# Side-chain swaps in a nanobody against a mycobacterial invasion-associated protein

The target is an invasion-associated protein from Mycobacteriaceae: MIRRAGSQMGVPYSWGGGSLQGPSKGVDSGANTVGFDCSGLVRYAFAGVGVLIPRFSGDQYNAGRHVPPAEAKRGDLIFYGPGGGQHVTLYLGNGQMLEASGSAGKVTVSPVRKAGMTPFVTRIIEY

The starting nanobody, numbered sequentially along its chain: QVQLQESGGGLVQAGGSLRLSCAVSGSFSSIIETDWYRQAPGKQRELVASLHHSGSTAYADSVKGRFTITRDNAKNTVYLQMNSLKPEDTAVYYCHADVSDRRRGGRRTDYWGQGTQVTVSS

Predicted complex (target, then binder):
Amino acid sequence: MIRRAGSQMGVPYSWGGGSLQGPSKGVDSGANTVGFDCSGLVRYAFAGVGVLIPRFSGDQYNAGRHVPPAEAKRGDLIFYGPGGGQHVTLYLGNGQMLEASGSAGKVTVSPVRKAGMTPFVTRIIEY
Amino acid sequence: QVQLQESGGGLVQAGGSLRLSCAVSGSFSSIIETDWYRQAPGKQRELVASLHHSGSTAYADSVKGRFTITRDNAKNTVYLQMNSLKPEDTAVYYCHADVSDRRRGGRRTDYWGQGTQVTVSS
């Protein structure tokens, strides 16, 4: 699933964008942009391995096992804001994460940010 | 604020059909996705079907080919057509919406309905 999400590098950020089949038009500010928002990207990634997770990042936070950030593994989801409702990323290991970033305007790889992170990461797939 | 009202639940024999409805009302900018979840006694709530505003749909493996999610834009209503029902489909079914709300600075909010009971007898 990480390779599937990584294939979307450079795809524009779009508020409300992203379907299980790929980038889509969003809503409101994203209505004219084909792309992904944060939770749409990770949902697209998990669909590639037959796992269906919720569309809203706050529900994604509670869709798996809560793991301390120090124990995070490649494939875990990293969340930001109260209840995980502001942002979600896909941990790549080695302090790096894949995200559809509103500030970068696109799907990109970033160093893991600690500010605003939820107390846990979420593990959807046990391995 | 948004209200979701489910209807159409009830008791049905195995092999039967039901159509659940979710009427969406209230004040919102846009709905990003509408979903159906279910929760059986003693089990965790599971995602059953989803309909993204782009028209893209998805289904849990346990219901693929039997359940269909659709939307009537004129009525602001989303439906779950449930065919070939099994006792294992017995649960409370919840409507859920992921909503963009301009009044909250473009903030993302979700809403849940109260749920409707579906009971499938053998």

Every structure and binding outcome described here comes from computation rather than experiment.

## D98A

The binder's D98, in CDR3, rests against target F56. Bearing the D98A swap, the binder is predicted to bind far less strongly. No reliable pose emerges, so the new contacts are unknown. Alanine may be too small to support this part of the interface. The starting sequence remains the template, the best design so far.

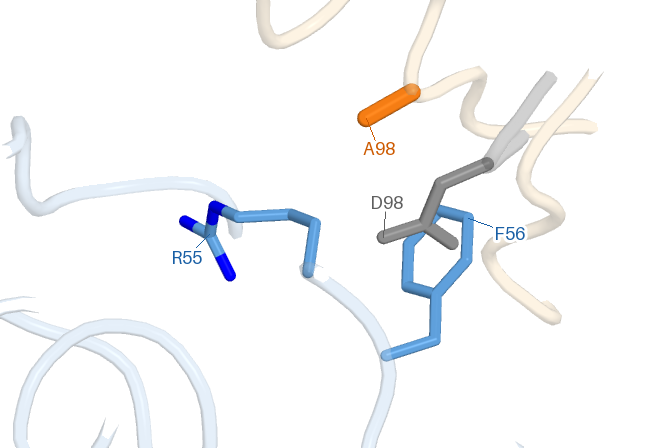
D98A beside target R55 and F56, with the old side chain in gray, the new one in orange and target residues in blue. These views use one predicted model apiece and draw its polar contacts as dashes; some don't hold up in repeat predictions, and the text doesn't count them.

## R108F

In CDR3, R108 lies against target W15 and F56, forms a salt bridge with D37 and hydrogen-bonds to S39, though it sits near the like charge of R55. Following R108F, the binder is expected to bind less tightly. Phenylalanine packs against target W15, R55 and F56 but cannot make the polar links. These probably outweigh any relief from repulsion, and arginine stays.

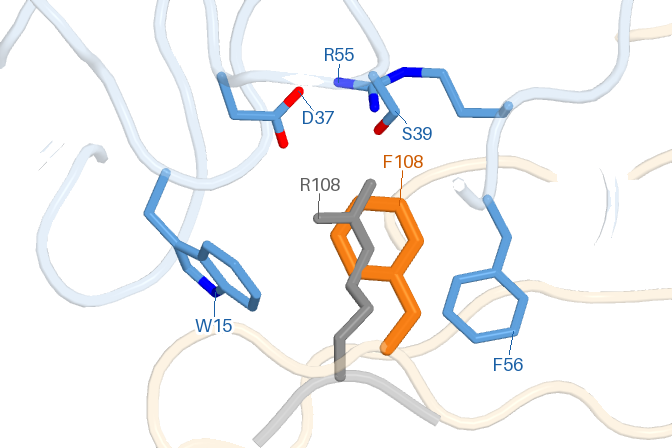
R108F with target W15, D37, S39, R55 and F56.

## D98Y

This design again replaces the binder's D98, which contacts target F56. Benchmarked against the template, the D98Y variant ranks higher for predicted binding. Tyrosine lies against target R55 and F56 and hydrogen-bonds to D37 and S39. Elsewhere, binder E33 and D35 gain salt bridges to target R55 and R43 respectively, while some CDR2 contacts lapse. A ring tipped with a hydroxyl plausibly suits a site with both packing surface and polar partners. D98Y enters the template.

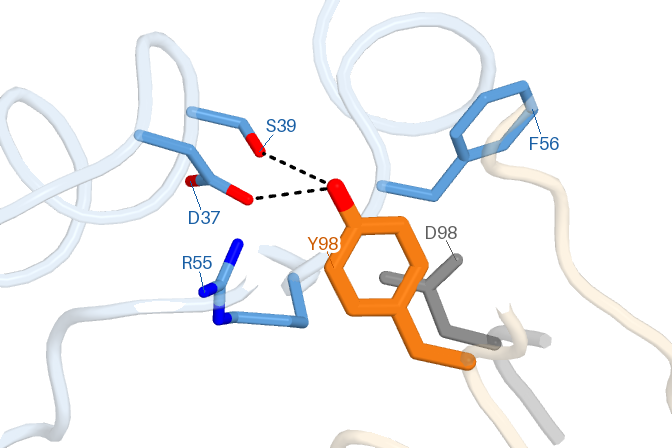
D98Y with target D37, S39, R55 and F56.

## H52Y

H52, in CDR2, hydrogen-bonds to the backbone of target G16 and G18 and touches S19. With H52Y, the modelled interaction is undermined. Tyrosine keeps only the S19 contact, and binder S56 and T57 lose hydrogen bonds too. Histidine's compact ring probably places its nitrogens where this glycine-rich loop can use them, which the longer tyrosine cannot imitate. H52 is retained.

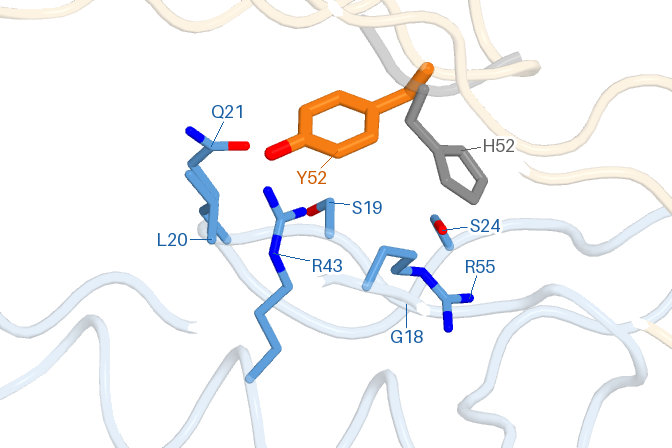
H52Y among target G18, S19, L20, Q21, S24, R43 and R55.

## S54T

S54, in CDR2, only grazes target S24 and K25. S54T is expected to leave affinity roughly intact. Threonine makes the same faint contact, suggesting room for an extra methyl group but no reward for it. Some polar links lapse elsewhere without shifting the outcome, and the template keeps serine.

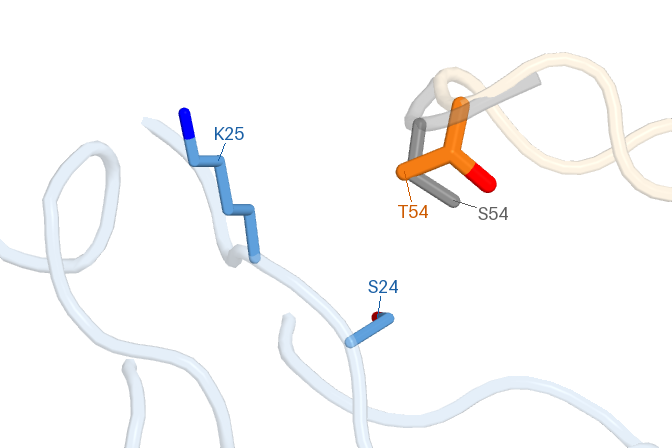
S54T next to target S24 and K25.

## S54T/T57S/Y98P

Binder S54 brushes target S24 and K25, and the backbone of binder T57 hydrogen-bonds to target Q21. The binder's Y98 engages target D37, S39, R55 and F56. Bearing S54T/T57S/Y98P, the binder is predicted to bind much less strongly.

Proline still meets target R55 and F56 but loses the hydrogen bonds, while binder S57 only skims target L20 and Q21. As S54T alone is tolerated, suspicion falls on the other swaps. Proline could distort CDR3, but its effect is not isolated. None of these swaps is kept.

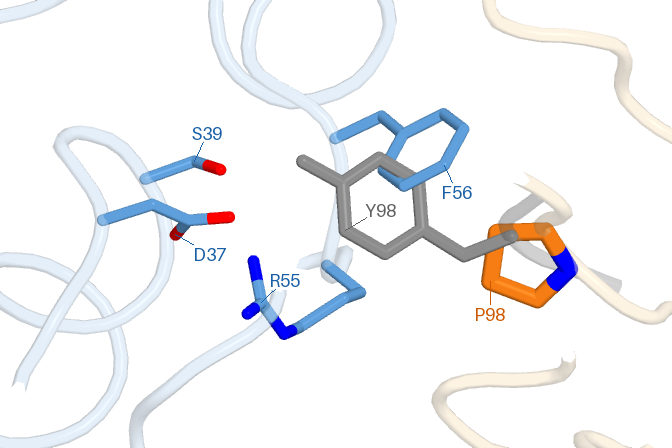
Y98P with target D37, S39, R55 and F56.

## I32L

I32, in CDR1, nestles against target G16 and V27. Following I32L, the binder is expected to bind far less tightly. The complex has no dependable pose to inspect. Leucine matches isoleucine in size and hydrophobicity but branches farther from the backbone, so the fit here may depend closely on shape. Isoleucine stays.

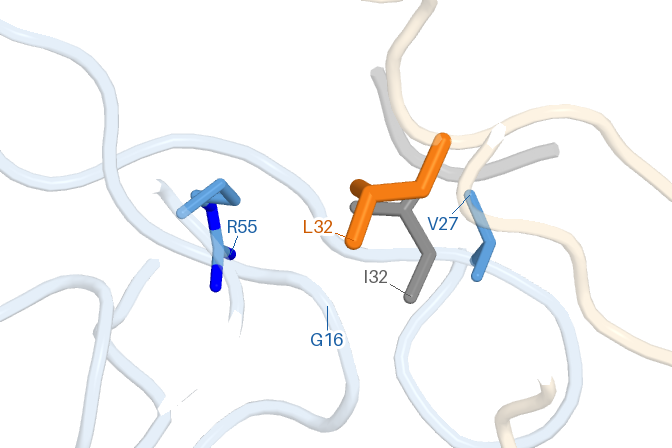
I32L near target G16, V27 and R55.

## H52T/A58E/Y98W

Binder H52 holds the backbone of target G16 and G18, and binder A58 touches target L20. The binder's Y98 bonds to target D37 and S39 while lying against R55 and F56. Set against the template, H52T/A58E/Y98W ranks far lower for predicted binding.

No trustworthy pose is found. Threonine may fall short of the loop, glutamate brings charge to a hydrophobic neighbor, and tryptophan may crowd its site, but these possibilities cannot be separated. The template is unchanged.

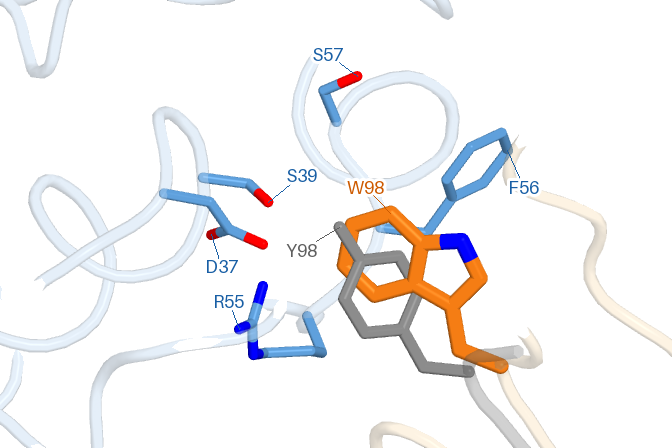
Y98W with target D37, S39, R55, F56 and S57.

## H52L/A58L/G106N

Alongside binder H52, which bonds to target G16 and G18, and binder A58, which touches target L20, this design changes G106, a CDR3 residue just within reach of target W15. Under H52L/A58L/G106N, the computed interaction is weakened.

Binder L58 reaches both L20 and L52 of the target, and binder N106 remains peripheral. Leucine at position 52 touches target S19 but loses the backbone bonds. The parallel with H52Y makes that loss a likely contributor, though it is not isolated here. All three swaps are dropped.

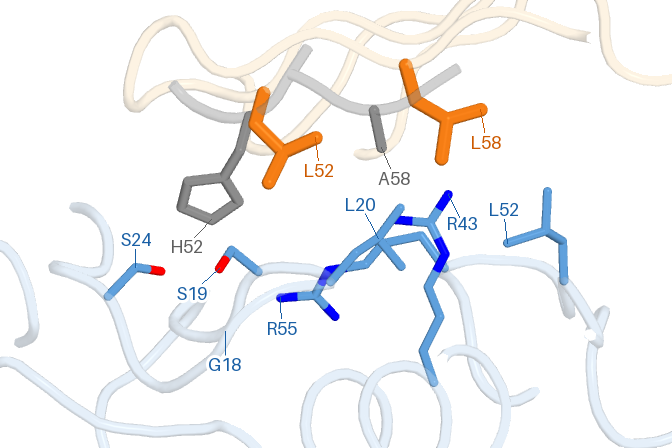
H52L and A58L among target G18, S19, L20, S24, R43, L52 and R55.

## T109S

T109, in CDR3, makes only glancing contact with target F56. T109S is expected to lower affinity. Serine has no lasting contact with the target, and the links from binder Y98 to target D37 and from binder D35 to target R43 disappear, although hydrogen bonds form elsewhere. The small direct contact hardly explains the result; threonine's branching may help hold CDR3 in shape. T109 is retained.

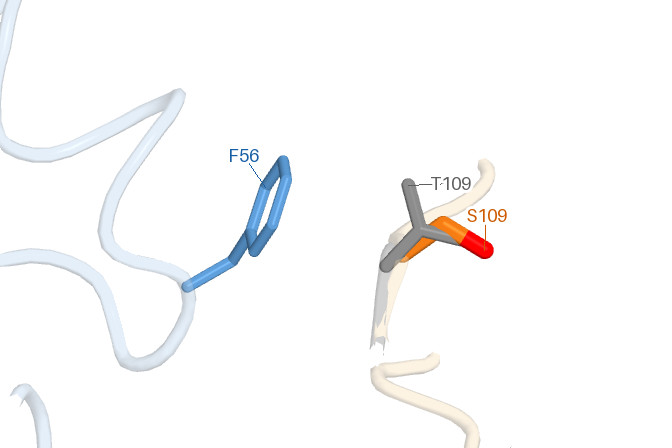
T109S beside target F56.

## S29T/E33N/S54P

In CDR1, S29 brushes target D28, while E33 forms salt bridges with target R43 and R55 and leans on the latter. Binder S54 lies at the fringe of target S24 and K25. Bearing S29T/E33N/S54P, the binder is predicted to bind less strongly.

Binder T29 now packs against target D28, N33 keeps its R55 contact without the salt bridges, and P54 grazes target K25. Lost charge pairing or a proline constraint on CDR2 could be responsible, but this design cannot distinguish them. The template stands.

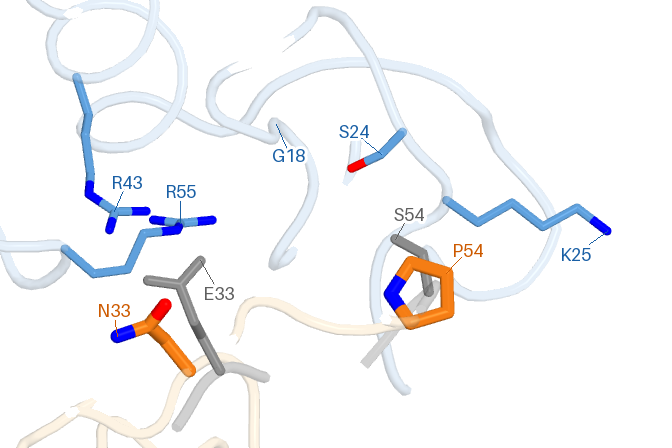
E33N and S54P with target G18, S24, K25, R43 and R55.

## E33N/A58G/R107A

Binder E33 pairs with target R43 and R55, binder A58 touches target L20, and R107 in CDR3 scarcely reaches target W15. Following E33N/A58G/R107A, the binder is expected to bind more tightly.

Binder N33 rests on target R55, while G58 and A107 make only faint contacts. Binder I32 gains packing against target R55, and framework L47 gains it against target I53 and P54. The smaller side chains may let the binder settle differently, although no single swap can take the credit. E33N evidently need not be harmful in itself. All three swaps join the template.

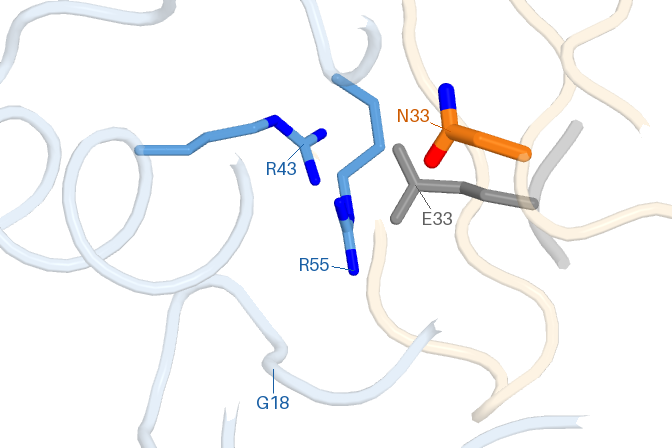
E33N with target G18, R43 and R55.

## Y98D

In this template, binder Y98 lies against target R55 and F56 but no longer bonds to D37 or S39. Benchmarked against it, the Y98D variant ranks about equally for predicted binding. Aspartate keeps the F56 contact, and binder R102 gains a salt bridge to target D28, which may compensate for the lost ring. Tyrosine's advantage thus seems to depend on its surroundings, perhaps on whether its hydroxyl finds partners. The template keeps Y98.

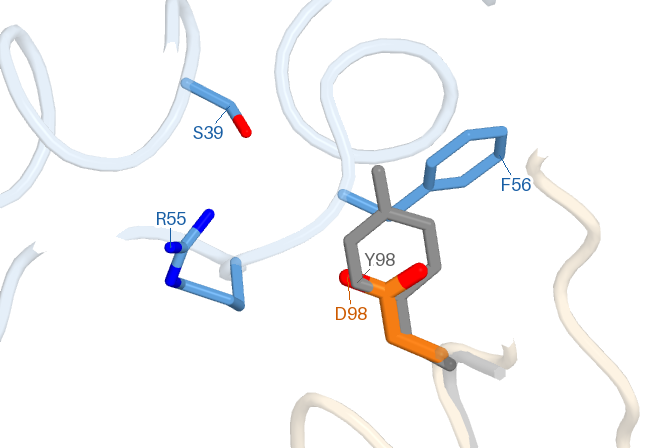
Y98D near target S39, R55 and F56.

## N33E

Binder N33 rests against target R55. Due to N33E, the modelled interaction is undermined. Glutamate restores the salt bridge to target R43, but binder L47 loses target I53, and binder H96 loses its hydrogen bond to target D59. This single reversal shows that asparagine is favored in the present template, and it stays. The salt bridge may not repay the cost of stripping water from the charges and disturbing other contacts.

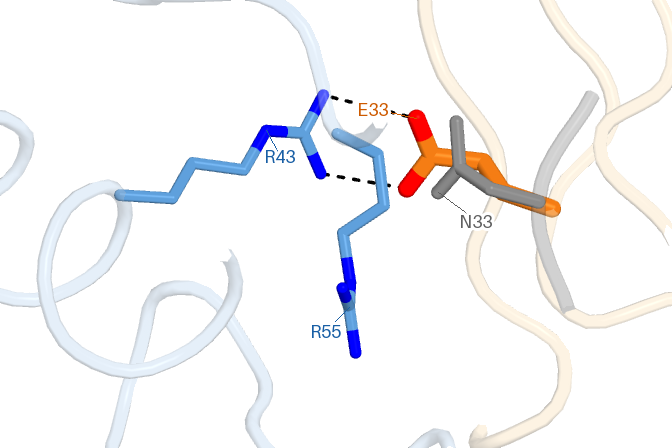
N33E facing target R43 and R55.

## S54L

Binder S54 now skims target S19 and S24. S54L is expected to reduce affinity. Leucine only brushes target S24 and K25, while its binder neighbors rearrange: H52 gains contacts with target S19 and S24 but loses G16 and R55, and H53 loses its bond to the backbone of target G26. Unlike the small, polar threonine, leucine may unsettle CDR2 without finding a hydrophobic pocket. Serine remains.

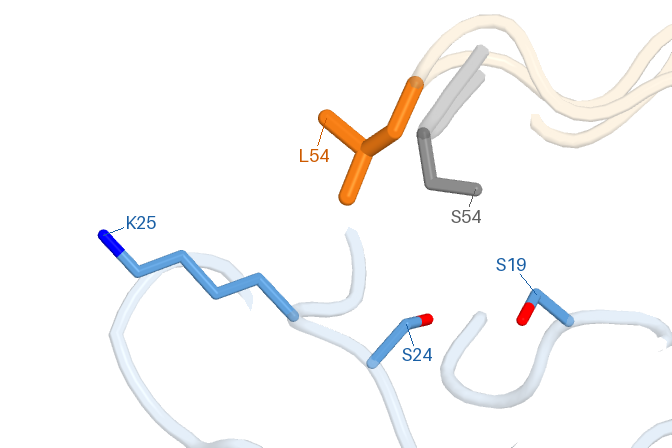
S54L beside target S19, S24 and K25.

## S56Y/Y98L/S100R

S56, in CDR2, touches target S19 and hydrogen-bonds to Q21 and the L20 backbone. In CDR3, Y98 lies against target R55 and F56, and S100 hydrogen-bonds to target W15 and D28. Bearing S56Y/Y98L/S100R, the binder is predicted to bind less strongly.

Binder Y56 packs against target S19 and S24, L98 preserves tyrosine's packing partners, and R100 contacts target W15 and forms a salt bridge with D28. The larger residues may poorly replace the serines' short hydrogen bonds, but the swaps cannot be judged separately. The template is unchanged.

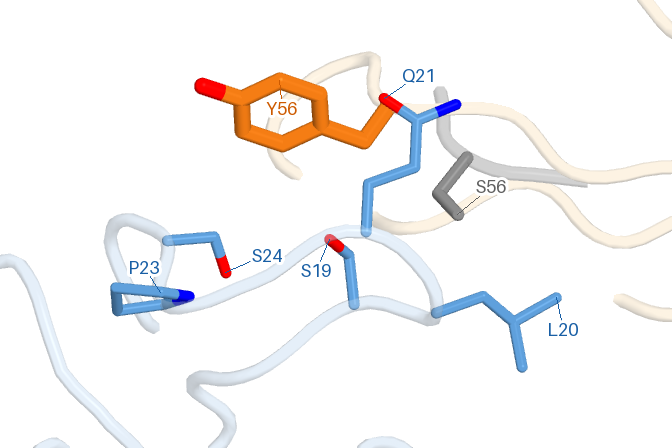
S56Y with target S19, L20, Q21, P23 and S24.

## D110A

D110, in CDR3, touches target F56 and sits close to the like charge of target D59. Following D110A, the binder is expected to bind more tightly. Alanine keeps the F56 contact, and binder R108 gains a hydrogen bond to target Y13, though L47 and H53 give up some contacts. Removing repulsion while preserving packing is the likely benefit. D110A is carried forward.

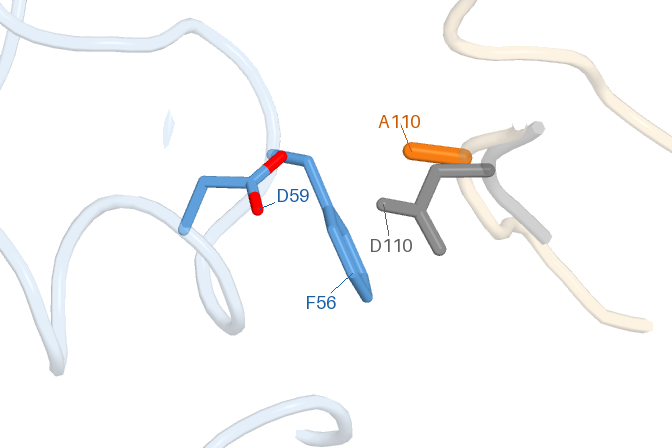
D110A with target F56 and D59.

## The resulting design

The best design overall carries E33N/A58G/D98Y/R107A/D110A. It ranks far above the start for predicted binding, and its interface is modelled with confidence.

Its sequence is: QVQLQESGGGLVQAGGSLRLSCAVSGSFSSIINTDWYRQAPGKQRELVASLHHSGSTGYADSVKGRFTITRDNAKNTVYLQMNSLKPEDTAVYYCHAYVSDRRRGGARTAYWGQGTQVTVSS

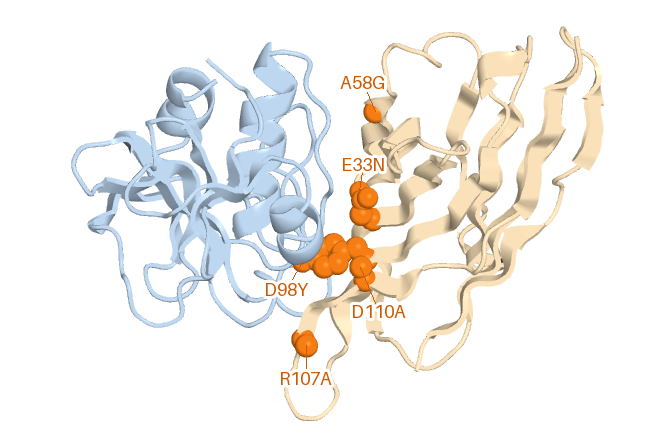
The final complex, with the target in pale blue, the binder in pale orange and the side chains that differ from the start as orange spheres.

## What this target wants from a binder

The predictions favor close packing around target R55 and F56, supplied by binder I32, N33, Y98 and A110. Position 32 prefers isoleucine even to leucine. At 98, tyrosine matches or beats aspartate depending on the template, whereas alanine fares very poorly. Neutral side chains are favored at 110, near target D59, and at 33, even though glutamate there can form a salt bridge.

Along the target's loops, the models favor compact hydrogen-bonding residues. Binder H52 holds the backbone of target G16 and G18, with H53 bonding to G26, S56 to Q21, and S100 to W15 and D28. Binder R108 supplies a useful charge opposite target D37, and framework L47 covers target L52 and I53.

The predictions argue against aromatic replacements for binder H52 or R108, leucine at 54 and serine at 109. They also caution against trusting an added contact on sight, since a new salt bridge or a larger side chain can come at the expense of the fit around it.